# Side-chain swaps in a nanobody against a Carnobacteriaceae 10 kDa chaperonin

The surface covered by the nanobody (VHH) on the 10 kDa chaperonin from Carnobacteriaceae comprised a loop, hydrophobic strand residues, and a neighboring patch of acidic and aromatic side chains. All structures and outcomes here were computed, and none was measured in an assay.

Target: MLKPLSNRVVLQFEKEEEKKVGSFLLPNSAKPAENMAKVVAVAKDVEDVKVGDMVVFEAFASEKVAHNGEEYIVVKVENLVAIVD

Starting nanobody: QVQLVESGGGLVQAGGSLRLSCGASGTGFSVLIMGWYRQASGKQRELVASIIIGGRTRYADSVKGRFTISRDNAKNTVYLQMNSLKPEDTAVYYCKAQILQGRPLWEYWGQGTQVTVSS

Computed backbone of the complex, before any changes:
Amino acid sequence: MLKPLSNRVVLQFEKEEEKKVGSFLLPNSAKPAENMAKVVAVAKDVEDVKVGDMVVFEAFASEKVAHNGEEYIVVKVENLVAIVD
Amino acid sequence: QVQLVESGGGLVQAGGSLRLSCGASGTGFSVLIMGWYRQASGKQRELVASIIIGGRTRYADSVKGRFTISRDNAKNTVYLQMNSLKPEDTAVYYCKAQILQGRPLWEYWGQGTQVTVSS
């Protein structure tokens, strides 16, 4: 389990089923964005975001990390854009 | 359904200026991220500048100090002020918006506007 430090959060993309549904329903000029994911861990000093939140993040300011066969995104809270719901 | 409408491209001499605009039409959505990308002939599309709903901006190193991105949240419109233009700025400029309308987050692209900088 990745435990982030210093104002970082760990994100994970939701299941592929949502991507498939989105692809079938999209107009030709739109596609699902890849920079929204679920928070699976937060650093000790993070207060505004909690595990289970869906967040939008700035992808170029994030890091992809592989751990135990799973892919995660590590990003600083300052590079999050919004909590969804 | 959301559409992006771009304007402001054209032909300009080196050292000149252009202002691009891109409006997101429609209702019932929140525009979280807007930005400008460009693609020169034979090259990959690259980020030029972006601005998020909270106002944070980012710029490619090649345009810092010359280009300024801004947005009018009431109109869901983003602007790119391009000053001190150089021939290497010649490209098709694309507006991109990432828009929250329910779930998921949607990514939209404009059709592009040509910017040509002559020496």
């Amino acid at each position: 389990m990745l435990k982030p430090l210093s104002n970082r959060v760990v994100l994970q993309f939701e299941k592929e089923e949502e991507k498939k549904v989105g692809s079938f329903l999209l107009p030709n000029s739109a596609k699902p964005a890849e920079n929204m994911a679920k928070v699976v861990a937060v650093a000790k000093d993070v207060e505004d975001v909690k595990v289970g939140d869906m967040v939008v993040f700035e992808a170029f300011a994030s890091e992809k990390v592989a751990h135990n066969g799973e892919e995660y995104i590590v990003v600083k809270v300052e590079n999050l854009v919004a909590i969804v719901d | 359904q959301v559409q992006l409408v771009e304007s402001g491209g054209g032909l300009v001499q080196a050292g000149g200026s252009l202002r691009l605009s891109c409006g997101a039409s429609g209702t019932g959505f929140s525009v979280l991220i807007m930005g400008w990308y460009r693609q020169a002939s034979g090259k990959q599309r690259e980020l030029v500048a972006s601005i998020i709903i909270g106002g944070r901006t980012r710029y490619a190193d090649s345009v810092k100090g010359r280009f300024t991105i801004s947005r009018d949240n009431a109109k869901n419109t983003v602007y790119l002020q391009m000053n001190s233009l150089k021939p290497e700025d010649t490209a098709v400029y694309y507006c991109k918006a990432q828009i929250l309308q329910g779930r998921p987050l949607w990514e939209y692209w404009g059709q592009g506007t040509q910017v040509t900088v002559s020496s």

Numbering is sequential along each chain and follows no antibody scheme. Initially, the binder's CDR1 lay against target Val56 and Val81, CDR2 reached target Glu58 and Phe60, and CDR3 followed the target loop between Leu26 and Asn35. Each step made swaps in the binder and compared the result with the baseline, the best design up to that point.

## 1. CDR2 and CDR3

With p.Ile52Thr, p.Arg58His and p.Gln98Glu, predicted affinity was higher, and this variant became the baseline. Binder His58 still met target Phe60 but gave up arginine's salt bridge to target Glu58 and hydrogen bond to Asn79. Binder Thr52 stayed against target Glu58 and Val81, binder Glu98 preserved a hydrogen bond to target Asn35, and binder Arg56 newly reached target Glu78. No single swap could be credited.

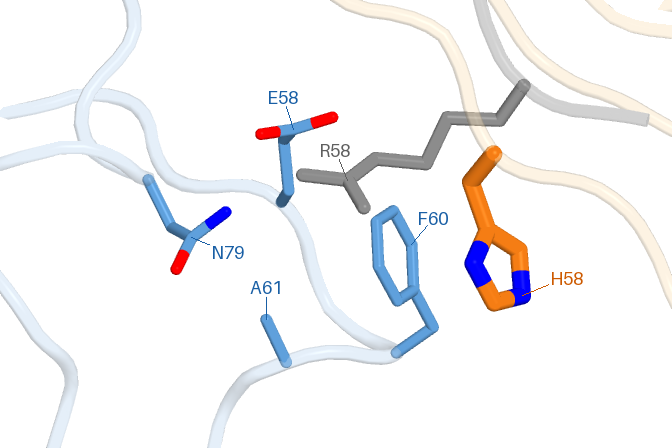
Binder p.Arg58His near target Glu58, Phe60 and Asn79, with the old side chain gray, the new one orange and target residues blue. These views use one predicted model apiece and draw its polar contacts as dashes; the text follows the consensus of the predictions, so the two can differ.

## 2. CDR2 and CDR3

Combining p.Ser50Ile, p.Glu98Asp and p.Leu105Phe weakened the modelled interaction, and the baseline stood. No reliable placement was found. Binder Leu105 had rested on target Ala33 and Val56, where a ring might crowd, but the bulkier residue 50 or shorter acid at 98 could also have mattered.

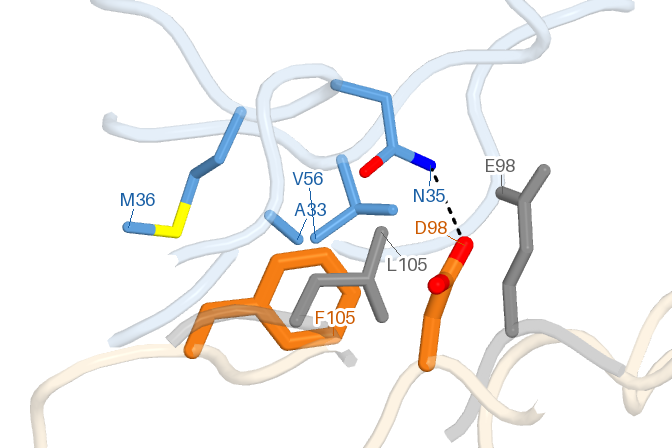
Binder p.Leu105Phe and p.Glu98Asp near target Ala33, Asn35 and Val56.

## 3. CDR2 and CDR3

The swaps p.Ser50Thr, p.Arg56Ile and p.Glu98Asp lowered predicted affinity and were dropped. Binder Arg56 had formed a salt bridge with target Glu58 and a hydrogen bond to the Glu78 backbone; isoleucine could make neither. Binder Asp98 still bonded to target Asn35 and Thr50 remained peripheral, so losing arginine was a plausible, unisolated cause.

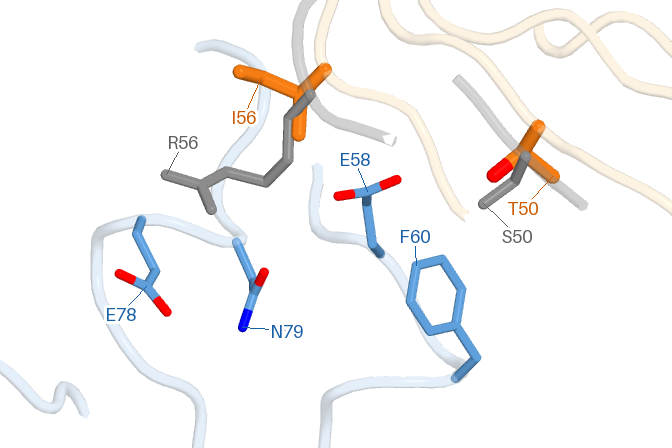
Binder p.Arg56Ile and p.Ser50Thr near target Glu58, Phe60 and Glu78.

## 4. CDR1 and CDR3

A variant carrying p.Leu32Phe, p.Glu98Arg and p.Pro104Leu was far less likely to bind, by the model, and was discarded. It had no dependable orientation. Added bulk against target Val56 or reversed charge beside target Asn35 might have disrupted the fit, although the swaps could not be separated.

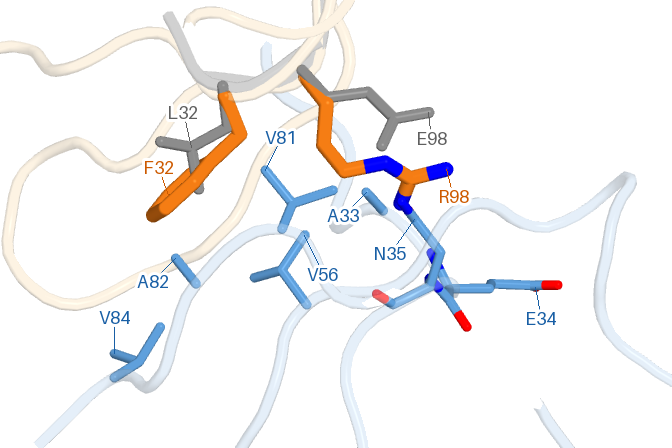
Binder p.Leu32Phe and p.Glu98Arg, overlaid on the earlier design's pose, near target Asn35 and Val56.

## 5. CDR2

Alone, p.Thr52Lys was computed to be strongly unfavorable and was not kept. Threonine had fitted against target Glu58 and Val81, whereas the lysine variant could not be placed convincingly. Despite the nearby acid, this site probably suited a compact, uncharged side chain.

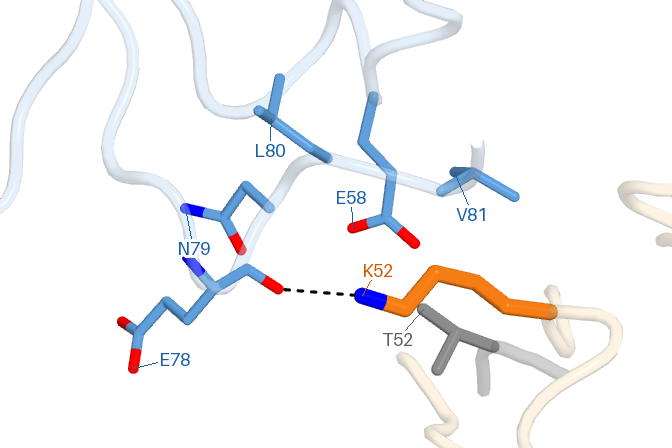
Binder p.Thr52Lys near target Glu58 and Val81.

## 6. CDR3

Predicted affinity was essentially unchanged by p.Arg103Met, so the baseline kept arginine. Methionine lay against target Met36 and Val84, whereas arginine had only grazed Met36. The added hydrophobic contact brought no evident benefit.

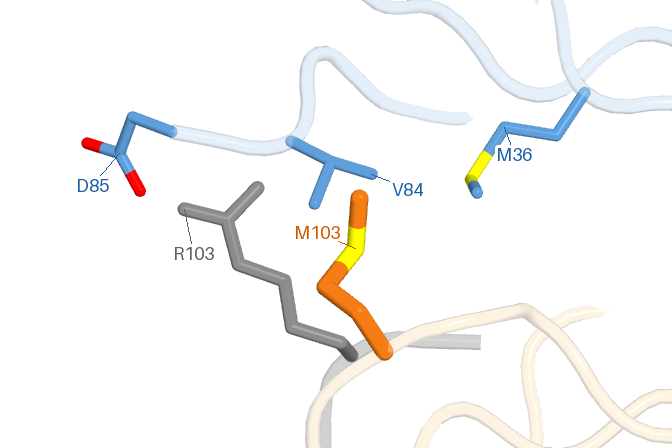
Binder p.Arg103Met near target Met36 and Val84.

## 7. CDR1

The modelled interaction became much weaker with p.Leu32Asn, which was rejected. Leucine had covered target Val56, and no credible arrangement emerged without it. Asparagine is similar in size, suggesting that its polar amide was ill suited to this hydrophobic surface.

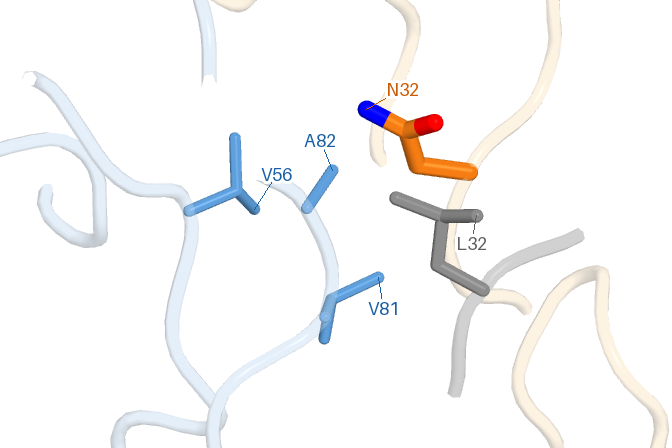
Binder p.Leu32Asn near target Val56 and Val81.

## 8. CDR2

On its own, p.Ser50Thr was computed to be about neutral, and serine stayed. Both residues brushed target Phe60, and threonine also skimmed target Glu58. This pointed to the other swaps as the source of the loss in step 3.

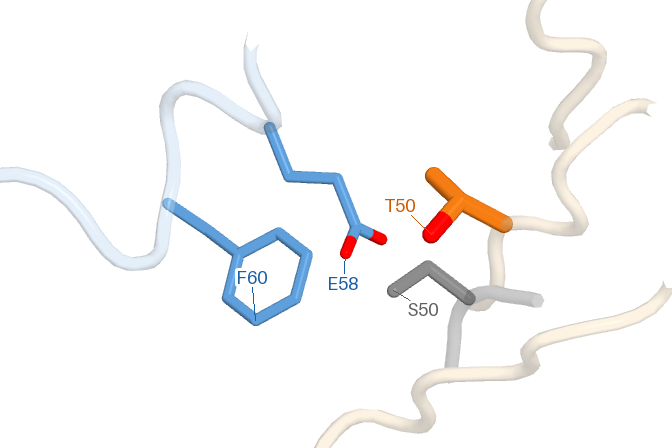
Binder p.Ser50Thr near target Glu58 and Phe60.

## 9. CDR3

Predicted affinity fell with p.Leu105Ile, leaving the baseline in place. Isoleucine retained the backbone hydrogen bond to target Ala33 and the contacts with Ala33 and Val56, and added Met36. However, binder Leu100 lost target Val84. Branching nearer the backbone may have disturbed the seating of CDR3.

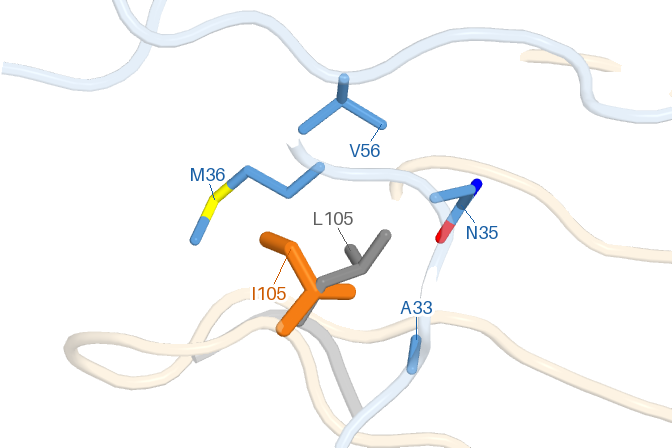
Binder p.Leu105Ile near target Ala33, Met36 and Val56.

## 10. CDR1 and CDR3

Together, p.Ile33Lys, p.Glu98Gln and p.Leu105Asp made binding far less likely, by the model, and were set aside. The complex could not be modelled with confidence. Charges replaced the hydrophobic side chains facing target Val81 and Val56, a likelier cause than restoring the starting glutamine.

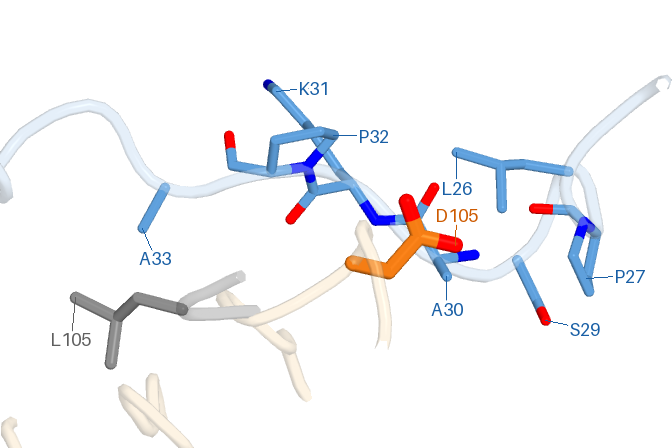
Binder p.Leu105Asp, overlaid on the earlier design's pose, near target Lys31, Pro32 and Ala33.

## 11. CDR3

The swap p.Tyr108Met strengthened the modelled interaction and entered the baseline. Tyrosine had lacked a persistent contact in the preceding baseline, while methionine settled against target Pro27 and Ala30. Binder Gln1 also reached target Leu25 and Leu26, and binder Val2 formed a backbone hydrogen bond with target Leu25. A slimmer, flexible side chain may have let the target loop approach.

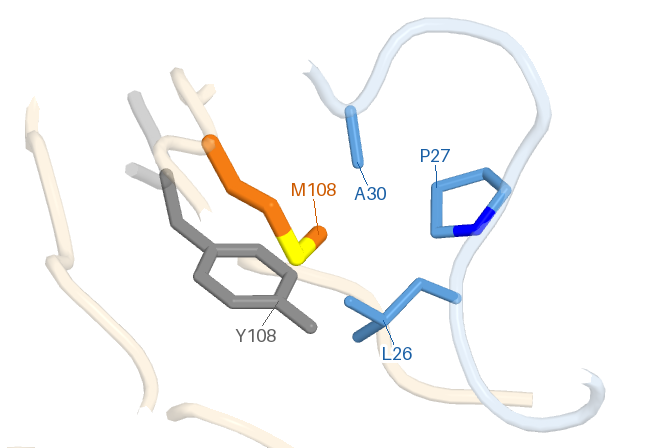
Binder p.Tyr108Met near target Pro27 and Ala30.

## 12. CDR3

Predicted affinity dropped sharply with p.Trp106Asp, and tryptophan was retained. Its ring had spanned target Ser23, Leu26, Ala30, Lys31 and Pro32; aspartate reached only Ala30. The binder shifted, and although its Met108 gained target Ser29, its Gln1 lost target Leu25 through Pro27. The broad ring apparently anchored this loop.

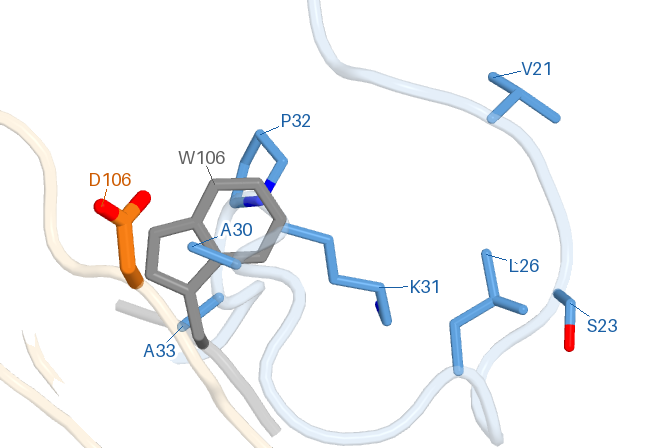
Binder p.Trp106Asp near target Leu26, Ala30, Lys31 and Pro32.

## 13. CDR1 and CDR3

The set p.Leu32Val, p.Gln101Asn and p.Leu105Asn was computed to be highly unfavorable and went no further. Binder Val32 only skimmed target Val56 and Val81, and binder Asn101 lost glutamine's contacts with target Ser23 and Leu25. Binder Asn105 gained a hydrogen bond to target Asn35 but lost Val56. The lost hydrophobic contact probably outweighed the new bonding.

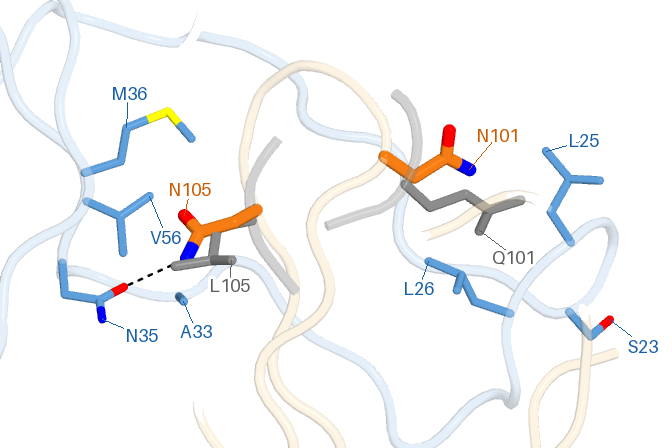
Binder p.Leu105Asn and p.Gln101Asn near target Ser23, Leu25, Asn35 and Val56.

## 14. CDR3

With p.Ile99Phe, the binder was more likely to bind, by the model, and the swap joined the baseline. Isoleucine had touched target Leu26, whereas phenylalanine met Ala30. Binder Gln1 lost target Leu25 through Pro27, so the contacts did not clearly explain the gain.

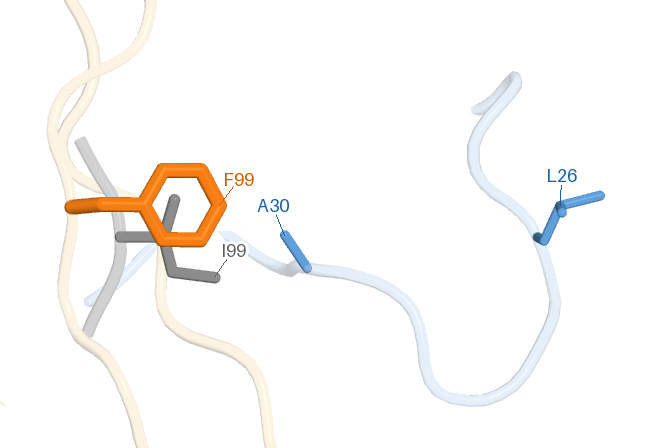
Binder p.Ile99Phe near target Leu26 and Ala30.

## 15. CDR3

Predicted affinity rose with p.Pro104Ser, which was carried forward. Proline had rested on target Val21, while serine merely grazed target Met36. Binder Val2 gained target Pro27 and binder Gln101 gained target Leu26, although binder Met108 lost target Ala30. Removing proline's backbone constraint may have let CDR3 settle differently.

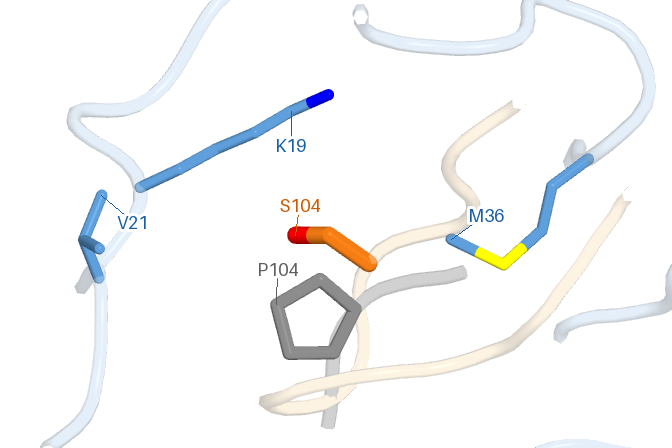
Binder p.Pro104Ser near target Val21 and Met36.

## 16. CDR1

The modelled interaction weakened greatly with p.Ile33Pro, and the baseline held. Isoleucine had lain against target Val81; the proline variant had no trustworthy placement. Proline could have both reduced that contact and distorted the binder's backbone.

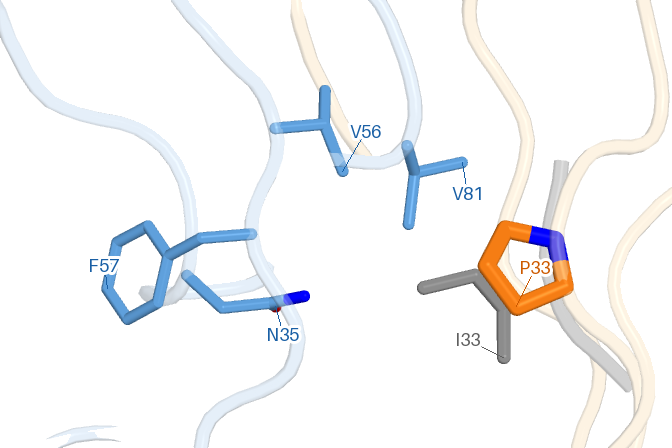
Binder p.Ile33Pro near target Val56 and Val81.

## 17. CDR2

The reversion p.His58Arg was computed to be unfavorable, so histidine remained. Arginine kept target Phe60 and recovered the salt bridge to target Glu58 and hydrogen bond to Asn79. Yet binder Arg56 lost its side-chain contact with target Glu78, and binder Gln101 lost target Leu26. The restored bonds may have cost a better fit elsewhere.

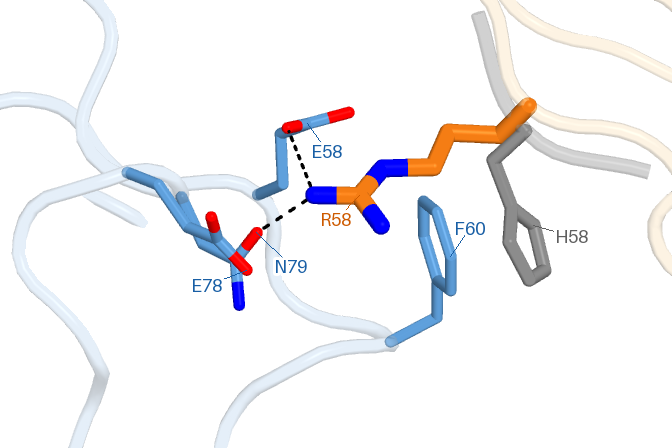
Binder p.His58Arg near target Glu58, Phe60, Glu78 and Asn79.

## 18. CDR2 and CDR3

Predicted affinity was lower with p.His58Arg, p.Ser104Ile and p.Met108Tyr, and none was adopted. Binder Arg58 again bonded to target Glu58 and Asn79 but left Phe60. Binder Tyr108 met target Ser29 and Ala30 instead of Pro27, binder Ile104 stayed marginal, and binder Gln101 lost target Leu26. The outcome agreed with steps 11 and 17 without isolating any swap.

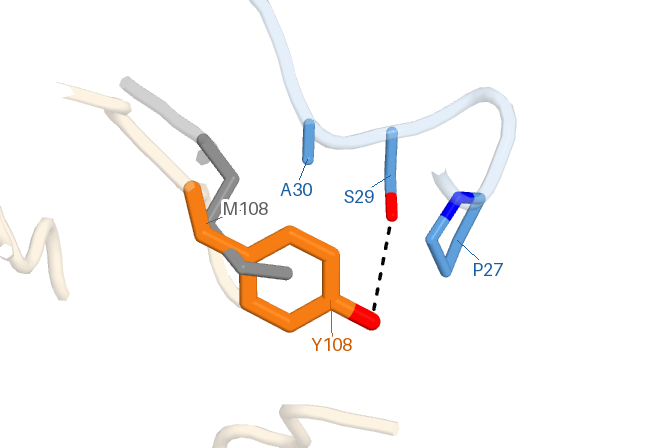
Binder p.Met108Tyr near target Pro27, Ser29 and Ala30.

## Final design and target preferences

The best design came from step 15 and carried p.Ile52Thr, p.Arg58His, p.Gln98Glu, p.Ile99Phe, p.Pro104Ser and p.Tyr108Met. Its predicted affinity was far higher than the starting nanobody's, with moderate confidence in the modelled interface.

Final nanobody: QVQLVESGGGLVQAGGSLRLSCGASGTGFSVLIMGWYRQASGKQRELVASITIGGRTHYADSVKGRFTISRDNAKNTVYLQMNSLKPEDTAVYYCKAEFLQGRSLWEMWGQGTQVTVSS

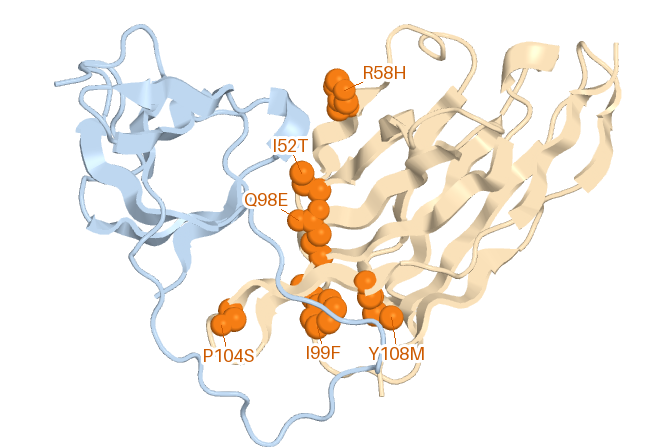
The final complex, with the target pale blue, the binder pale orange and side chains differing from the start as orange spheres.

On the target's strands, the predictions favored aliphatic cover: binder Leu32 and Leu105 over target Val56, and binder Ile33 over target Val81. Along the target loop, they favored a broad aromatic at binder 106, phenylalanine at 99, flexible methionine at 108 and serine over proline at 104, with binder Leu105 and Glu107 making backbone hydrogen bonds to target Ala33 and Lys31. Near target Glu58, Phe60 and Glu78, they favored a compact uncharged residue at binder 52, histidine at 58 and, less certainly, arginine at 56.

The predictions argued against polar or charged replacements at binder 32, 105 and 106, proline at 33, lysine at 52 and even isoleucine at 105, though the evidence on polarity at 105 came only from combined swaps. An added salt bridge or hydrophobic contact did not by itself ensure higher predicted affinity.